The target is glutaredoxin from Pseudomonadota.

Target sequence: MIKLFFKALRLILMPFMLLWAKLAMPRGIVRPPRIQDKIDAECRQLALYHFKTCPFCIKVRHEMARLSLPITLLDAQHDPKHRADLLEGGGKIQTPCLQITDQAGGVQWLYESKVIISYLQALSSPPTPEINT

Starting minibinder sequence: SKAIEDAIRYLRENPGFPDEELEKAREEVRRAREEYGASEEELQIVLIFFYLREHLAFMREMYHRVVREIGREYGLHPGLVHFLEHN

Structure prediction before any mutation:
Amino acid sequence: MIKLFFKALRLILMPFMLLWAKLAMPRGIVRPPRIQDKIDAECRQLALYHFKTCPFCIKVRHEMARLSLPITLLDAQHDPKHRADLLEGGGKIQTPCLQITDQAGGVQWLYESKVIISYLQALSSPPTPEINT
Amino acid sequence: SKAIEDAIRYLRENPGFPDEELEKAREEVRRAREEYGASEEELQIVLIFFYLREHLAFMREMYHRVVREIGREYGLHPGLVHFLEHN
């Protein structure tokens, strides 16, 4: 009974959430092409496992758009292969989850929208020079 | 109960609440049962309101983002943007 009720609520709420998410989509920042090319190269190592209508996933996708980060999106809601890969690699079917593949082929799985957003912000920001003081 | 736990487990994948948010739902259920003697039907209502509150919070955040984007696009005074966001 209650699961059917939640299904009905999702169907009613989903169009409004998608509309508001579309209206709230930020314009991405513009970087010099040389800098953007480096960002694009780093983003090729990244993939976001997401549910299209999940509010927490929408927040991550908005931040990706704001930061002009072309990160691959993998649908974990309707694609059983992506769901299986998420479970096998990350350990649980929970989204959003950012897959990070380093140069050595090591894979890191970041869960939690706040953690992912912080990672993306750090990736896109020029590093503050740390000098020995 | 089993029905309440099954509903919370359903929310983990639909729409995809993180474990942190689901623990808030469990605490609300616990308090409703222990402090107010809520019946199983009343606990289902508690979960329905948890679900609604989470979606309303998301919609409020989107409203704030729309206000900020309009403020940027039309060059609105930062104080006016703050006013629109918080009223």

Every structure and binding outcome here is computed, and none comes from measurement.

Trial 1. Met62, in the binder's third helix, rests against target Trp20, Ala21, Ala24 and His62. How does Met62 to Val change binding?

Result: It erodes predicted binding, and Met62 stays. The variant cannot be placed reliably on the target. Valine is probably too short to span these residues, and it is also less suited to a helix.

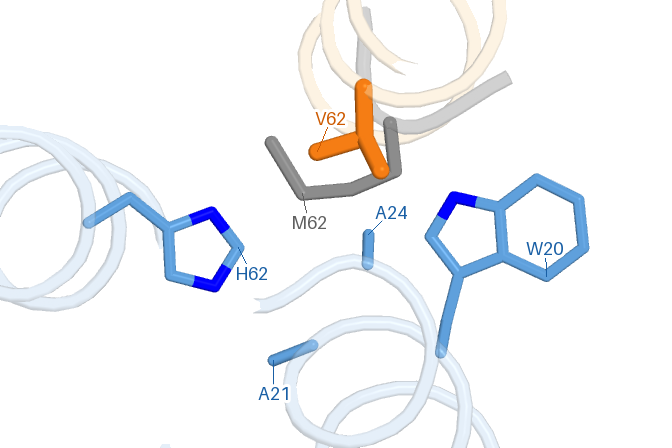
Binder Met62 to Val, with the old side chain in gray, the new one in orange, and target Trp20, Ala21, Ala24 and His62 in blue. In every panel, a dashed line is a polar contact in that particular model; the text goes by what most predictions agree on, which may be fewer bonds.

Trial 2. Asp19, in the binder's second helix, forms a salt bridge with target Lys92. What is the effect of Asp19 to Tyr?

Result: Unfavourable: modelled binding suffers, so Asp19 is kept. No dependable bound arrangement emerges. A neutral ring cannot replace the charge pairing with the lysine, which may explain the loss.

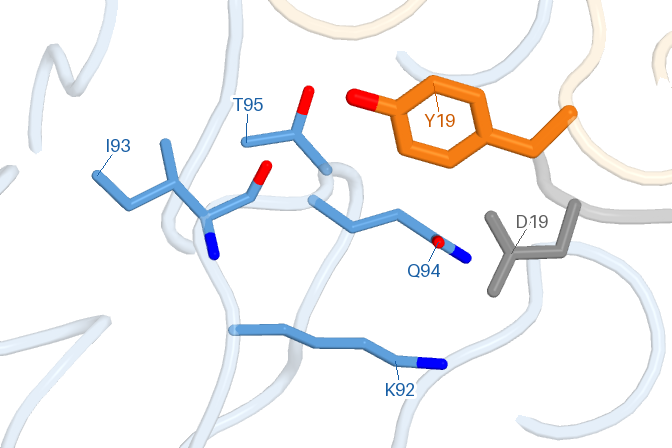
Binder Asp19 to Tyr, laid onto the earlier design's pose, with target Lys92, Ile93, Gln94 and Thr95.

Trial 3. Binder Asn14, in the first helix, grazes target Arg10, while binder Glu61, in the third, lies against target Lys59 in a salt bridge. Is Asn14 to Leu together with Glu61 to Arg a favourable change?

Result: No, it is predicted to be unfavourable, and neither is kept. The binder's placement becomes uncertain. Facing a lysine with arginine plausibly turns attraction into repulsion, but either substitution could be responsible.

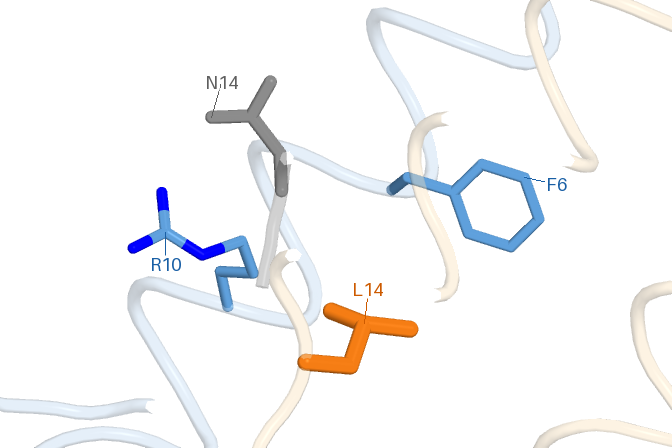
Binder Asn14 to Leu, laid onto the earlier design's pose, with target Phe6 and Arg10.

Trial 4. Glu54, in the binder's third helix, only just reaches target Phe56. Does Glu54 to Tyr damage binding?

Result: It does; computed binding suffers, and Glu54 stays. The modelled complex is too uncertain to show whether the two rings meet, and the glutamate's faint contact does not explain the loss.

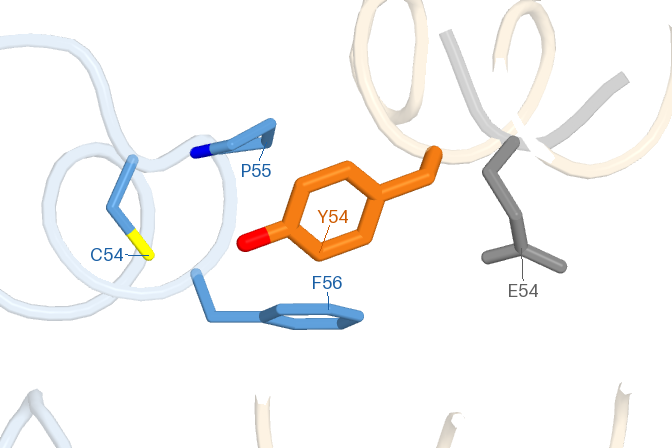
Binder Glu54 to Tyr, with target Cys54, Pro55 and Phe56.

Trial 5. In the binder's first helix, Asp6 brushes target Lys3 and Asn14 brushes target Arg10. Do Asp6 to Ala and Asn14 to Ile push affinity up or down?

Result: Down, by prediction, so the starting sequence remains the best design so far. There is no trustworthy pose to inspect. Removing polar groups near positive target residues may be costly, though the two effects cannot be separated.

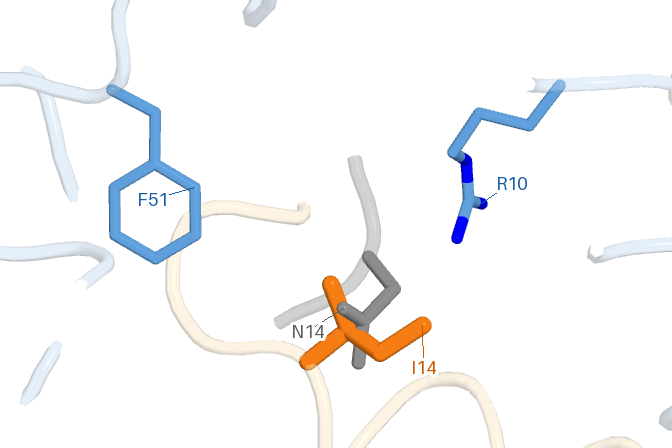
Binder Asn14 to Ile, with target Arg10 and Phe51.

Trial 6. Binder Pro15 ends the first helix and touches target Pro55, while binder Glu20, in the second helix, sits near the similarly charged target Glu112. How do Pro15 to Glu and Glu20 to Ser change binding?

Result: They greatly boost predicted binding, and both are carried forward. Glu15 lies against target Arg10 and forms a salt bridge, while Ser20 only skims target Glu112. Binder Arg12 and Glu13 now reach target Gln94 and Ile93 respectively, and binder Phe17 gains a backbone hydrogen bond with that glutamine, although binder Met62 leaves target His62. Adding an attraction while removing a repulsion is the likely benefit, with each substitution's share unknown.

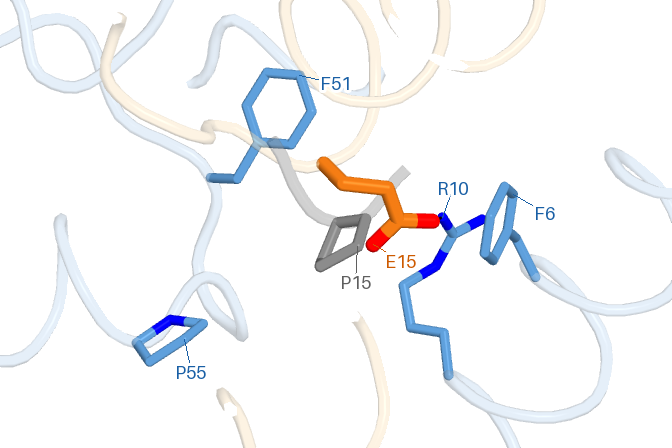
Binder Pro15 to Glu, with target Phe6, Arg10, Phe51 and Pro55.

Trial 7. Binder Glu13, in the first helix, contacts target Ile93, and binder Tyr51, in the third, contacts target Phe6 and Leu9. What is the effect of Glu13 to Leu with Tyr51 to Trp?

Result: Very unfavourable: modelled binding suffers greatly, and both are dropped. Leu13 retains its contact and makes a backbone hydrogen bond with target Arg83. Trp51 extends its reach to target Arg10 and Leu13, while binder His55 loses that leucine. The larger ring may crowd its neighbours, but it is not tested alone.

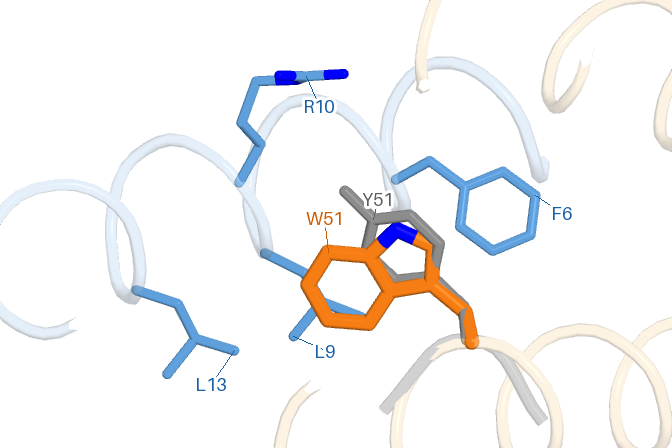
Binder Tyr51 to Trp, with target Phe6, Leu9, Arg10 and Leu13.

Trial 8. Leu11, in the binder's first helix, sits against target Phe6. Is Leu11 to Lys a favourable change?

Result: No, the prediction is strongly unfavourable, and Leu11 stays. Lysine still touches the ring, but binder Glu15 loses its salt bridge with target Arg10, and binder Arg12 and Glu13 part from target Gln94 and Ile93. A charge in this hydrophobic spot probably unsettles the end of the helix.

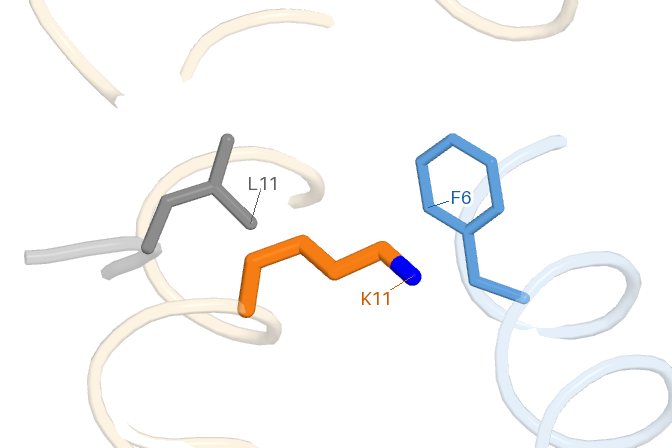
Binder Leu11 to Lys, with target Phe6.

Trial 9. Binder Glu15 pairs with target Arg10, and binder His55, in the third helix, touches target Leu13, Met17 and Pro55. Do Glu15 to Tyr and His55 to Met push affinity up or down?

Result: Far down, as computed, and neither is kept. Tyr15 lies against target Phe6 and Arg10 and hydrogen bonds to the former's backbone, but cannot make the salt bridge. Met55 misses target Leu13, and binder Arg12 and Glu13 lose their contacts. The missing charge pair is a plausible cause, though both substitutions may contribute.

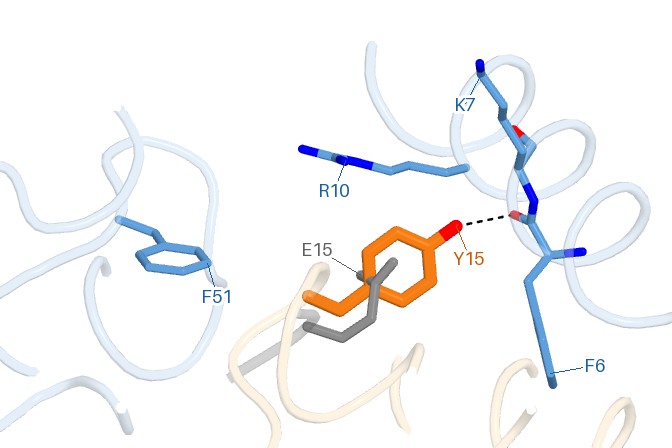
Binder Glu15 to Tyr, with target Phe6, Lys7, Arg10 and Phe51.

Trial 10. Tyr10, in the binder's first helix, lies across target Lys3, Phe6 and Lys7 and hydrogen bonds to target Arg10. Does Tyr10 to Arg damage binding?

Result: It does; predicted binding suffers, and Tyr10 stays. Of those partners the new arginine keeps only target Lys3, bringing like charges together. This positive stretch of the target seems to prefer a neutral aromatic ring.

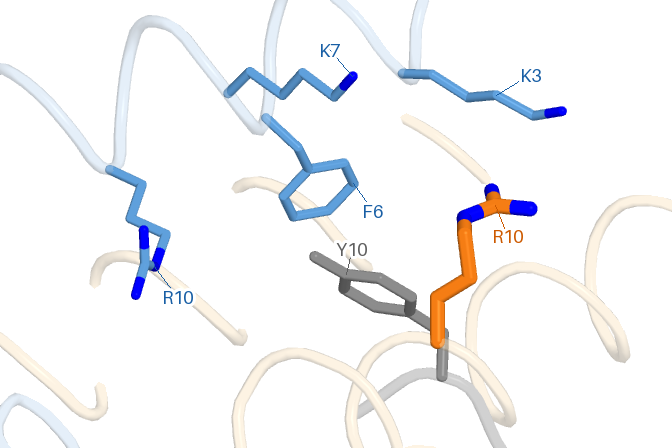
Binder Tyr10 to Arg, with target Lys3, Phe6, Lys7 and Arg10.

Trial 11. In the best design so far, binder Asn14 lightly touches target Arg10, Phe51 and Arg83. How does Asn14 to Glu change binding?

Result: It leaves modelled binding about as it is, and Asn14 is retained. Glutamate makes a salt bridge with target Arg83 and a backbone hydrogen bond with target Arg10. The cost of stripping water from the charges may cancel the gain.

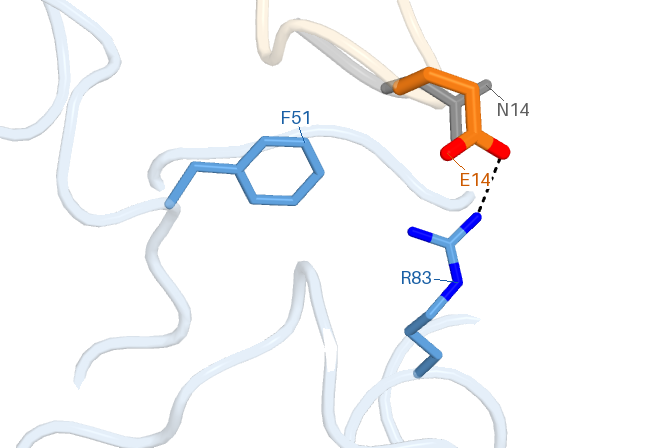
Binder Asn14 to Glu, with target Phe51 and Arg83.

Trial 12. Gly16, in the loop after the binder's first helix, skims target Phe51, Cys54, Phe56, Thr95 and Pro96. What is the effect of Gly16 to His?

Result: Very unfavourable: computed binding falls sharply, so Gly16 stays. Histidine meets target Phe51, but binder Arg12, Glu13 and Glu15 lose their packing against target Gln94, Ile93 and Arg10. A bulky side chain probably props this segment away from the surface.

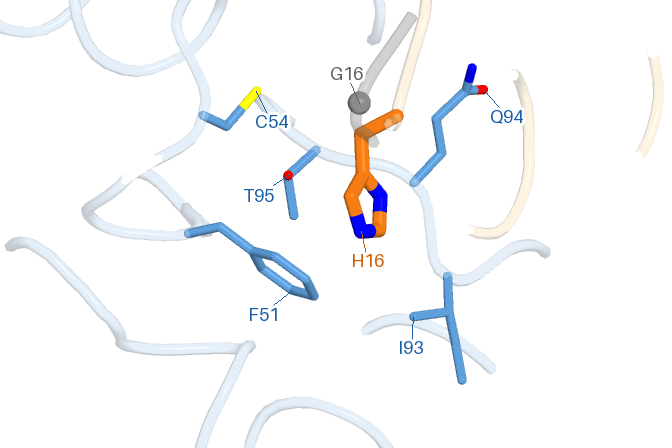
Binder Gly16 to His, with target Phe51, Cys54, Ile93, Gln94 and Thr95.

Trial 13. Tyr63, in the binder's third helix, leans on target Trp20. Is Tyr63 to Phe a favourable change?

Result: Yes, it is predicted to be favourable, and Phe63 joins the best design so far. The ring still meets target Trp20, and binder Arg65 gains a hydrogen bond to the backbone of target Ala24. The hydroxyl appears unnecessary, and a less polar ring may suit this hydrophobic patch better.

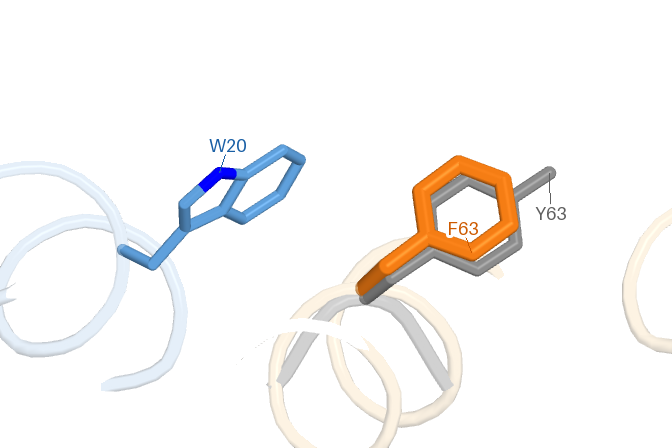
Binder Tyr63 to Phe, with target Trp20.

Trial 14. Glu69, further along the binder's third helix, has only a glancing contact with target Arg27. Does Glu69 to Arg damage binding?

Result: It doesn't; modelled binding improves, and Arg69 is carried forward. It hydrogen bonds to the backbone of target Leu23, Ala24 and Met25, probably capping carbonyls exposed at the end of a target helix, which glutamate cannot do. Elsewhere, target Gln94 trades its backbone hydrogen bond with binder Phe17 for one with binder Asp19, and settles against binder Pro18 and Asp19.

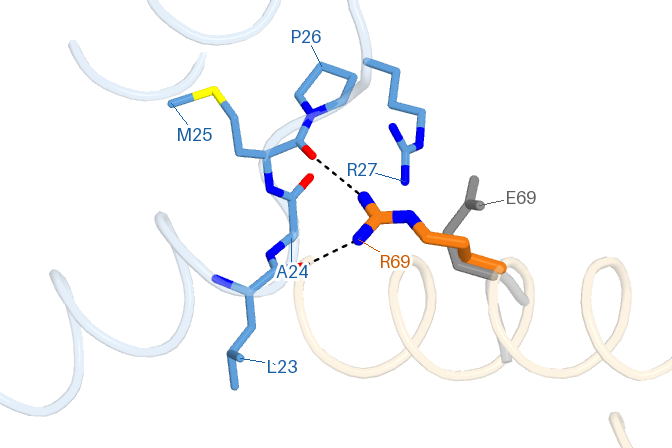
Binder Glu69 to Arg, with target Leu23, Ala24, Met25, Pro26 and Arg27.

Trial 15. Leu47, in the binder's third helix, is at the edge of contact with target Ile2 and Phe6. Does Leu47 to Met push affinity up or down?

Result: Down, in the prediction, and Leu47 stays. Methionine touches the same residues just as lightly, while the contacts around target Gln94 revert to their previous arrangement. The local contacts offer no clear explanation.

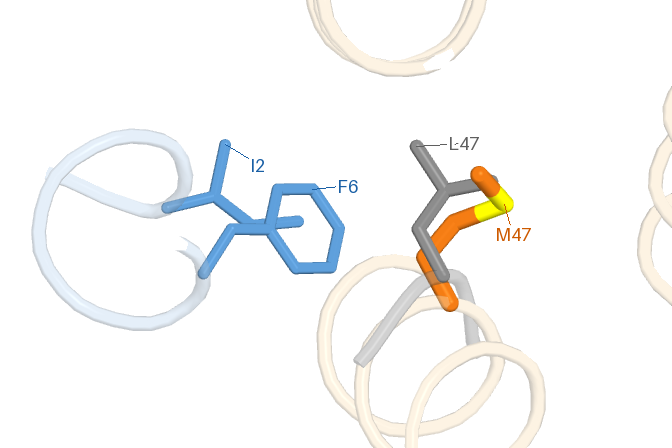
Binder Leu47 to Met, with target Ile2 and Phe6.

Trial 16. The binder's loop residue Gly16 now grazes target Phe51, Cys54, Phe56 and Thr95. How does Gly16 to Ala change binding?

Result: It severely erodes predicted binding, and Gly16 is kept. Alanine presses against target Phe51, Cys54 and Thr95, while binder Pro18 and Asp19 lose their packing with target Gln94. Since both a methyl group and a histidine are costly, the loop probably needs glycine's small size or its unusual backbone freedom.

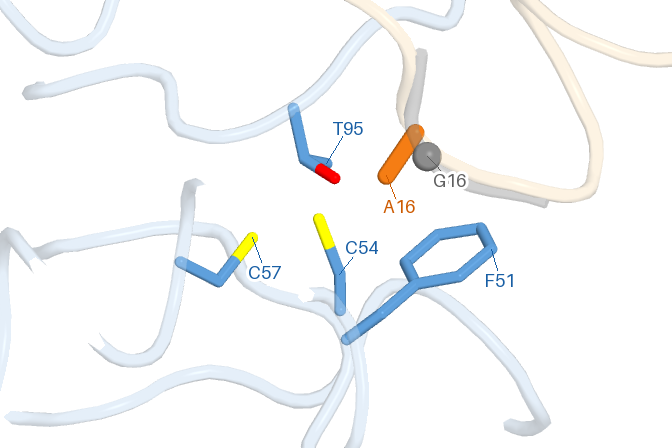
Binder Gly16 to Ala, with target Phe51, Cys54, Cys57 and Thr95.

Trial 17. Binder Pro18, in the same loop, rests on target Phe56 and Gln94, and binder Phe63 on target Trp20. What is the effect of Pro18 to Arg with Phe63 to Ile?

Result: Very unfavourable: computed binding suffers heavily, and both are dropped. Arg18 keeps target Phe56 but sits near the positive target Lys114, and binder Phe17 loses its hold on that ring. Ile63 still touches target Trp20. Repulsion, a looser loop and the loss of an aromatic partner could each play a part.

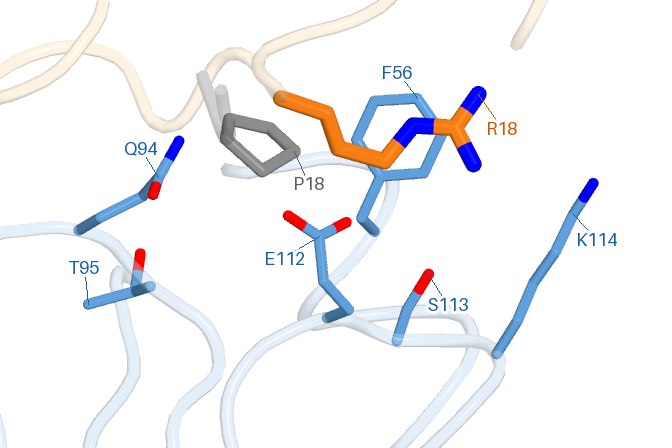
Binder Pro18 to Arg, with target Phe56, Gln94, Glu112 and Lys114.

Trial 18. Phe58, in the binder's third helix, nestles among target Met17, Pro55, Ile58 and Lys59. Is Phe58 to Tyr a favourable change?

Result: No, it is predicted to be unfavourable, and Phe58 stays. Tyrosine hydrogen bonds to the backbone of target Met17 and Ala21 and reaches target Trp20, but leaves target Lys59. Accommodating a hydroxyl in this largely hydrophobic site may cost more than the new bonds return.

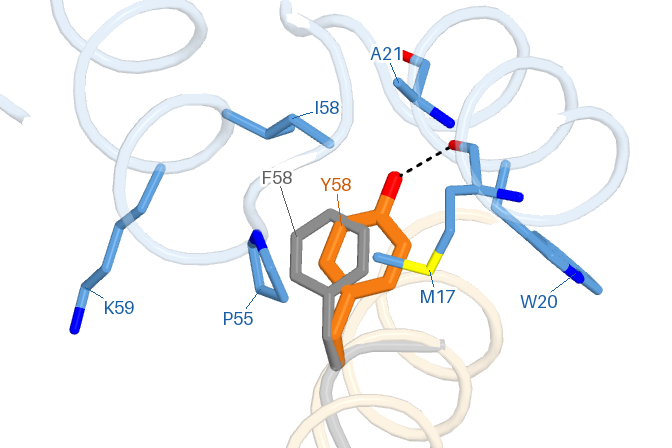
Binder Phe58 to Tyr, with target Met17, Trp20, Ala21, Pro55, Ile58 and Lys59.

The best design overall is that of trial 14, carrying Pro15 to Glu, Glu20 to Ser, Tyr63 to Phe and Glu69 to Arg. It is predicted to bind far better than the start, and its interface is modelled with confidence.

Final sequence: SKAIEDAIRYLRENEGFPDSELEKAREEVRRAREEYGASEEELQIVLIFFYLREHLAFMREMFHRVVRRIGREYGLHPGLVHFLEHN

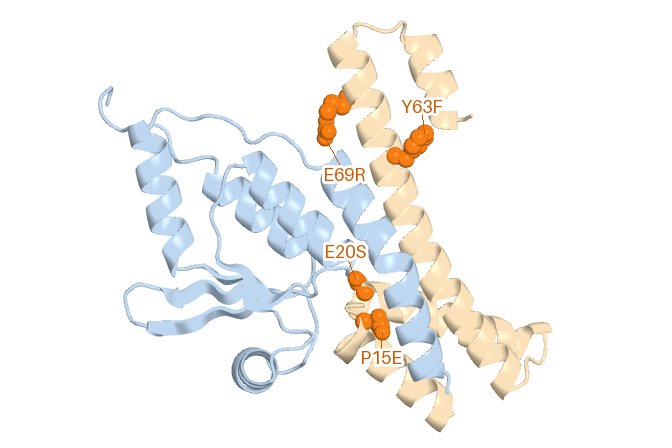
The whole final complex, with the target in pale blue, the binder in pale orange and the side chains that differ from the start as orange spheres.

What does this target want from a binder? The predictions favour a hydrophobic and aromatic face along the target's first helix. Binder Tyr10, Leu11, Ile48 and Tyr51 gather around target Phe6, binder His55 and Phe58 span target Met17 and Pro55, and binder Met59, Met62, Phe63 and Val66 surround target Trp20. Single substitutions support leucine at binder positions 11 and 47, a long side chain at 62, and phenylalanine over tyrosine at 58 and 63.

Around that face, they favour matched polar groups: binder Glu15, Asp19 and Glu61 opposite target Arg10, Lys92 and Lys59, neutral binder Ser20 beside target Glu112, and binder Arg69 donating hydrogen bonds where the target helix ends. Positions 15, 20 and 61 are tested only in paired substitutions, so their individual worth is less certain. The binder's loop does best with glycine at 16, with Phe17 and Pro18 lying against target Phe56.

The predictions argue against a side chain at binder position 16, positive charge at 10 or 11, and probably positive charge at 18 or 61, near target lysines. They also caution against judging by added contacts alone, since several variants gain hydrogen bonds or packing yet are expected to bind less well.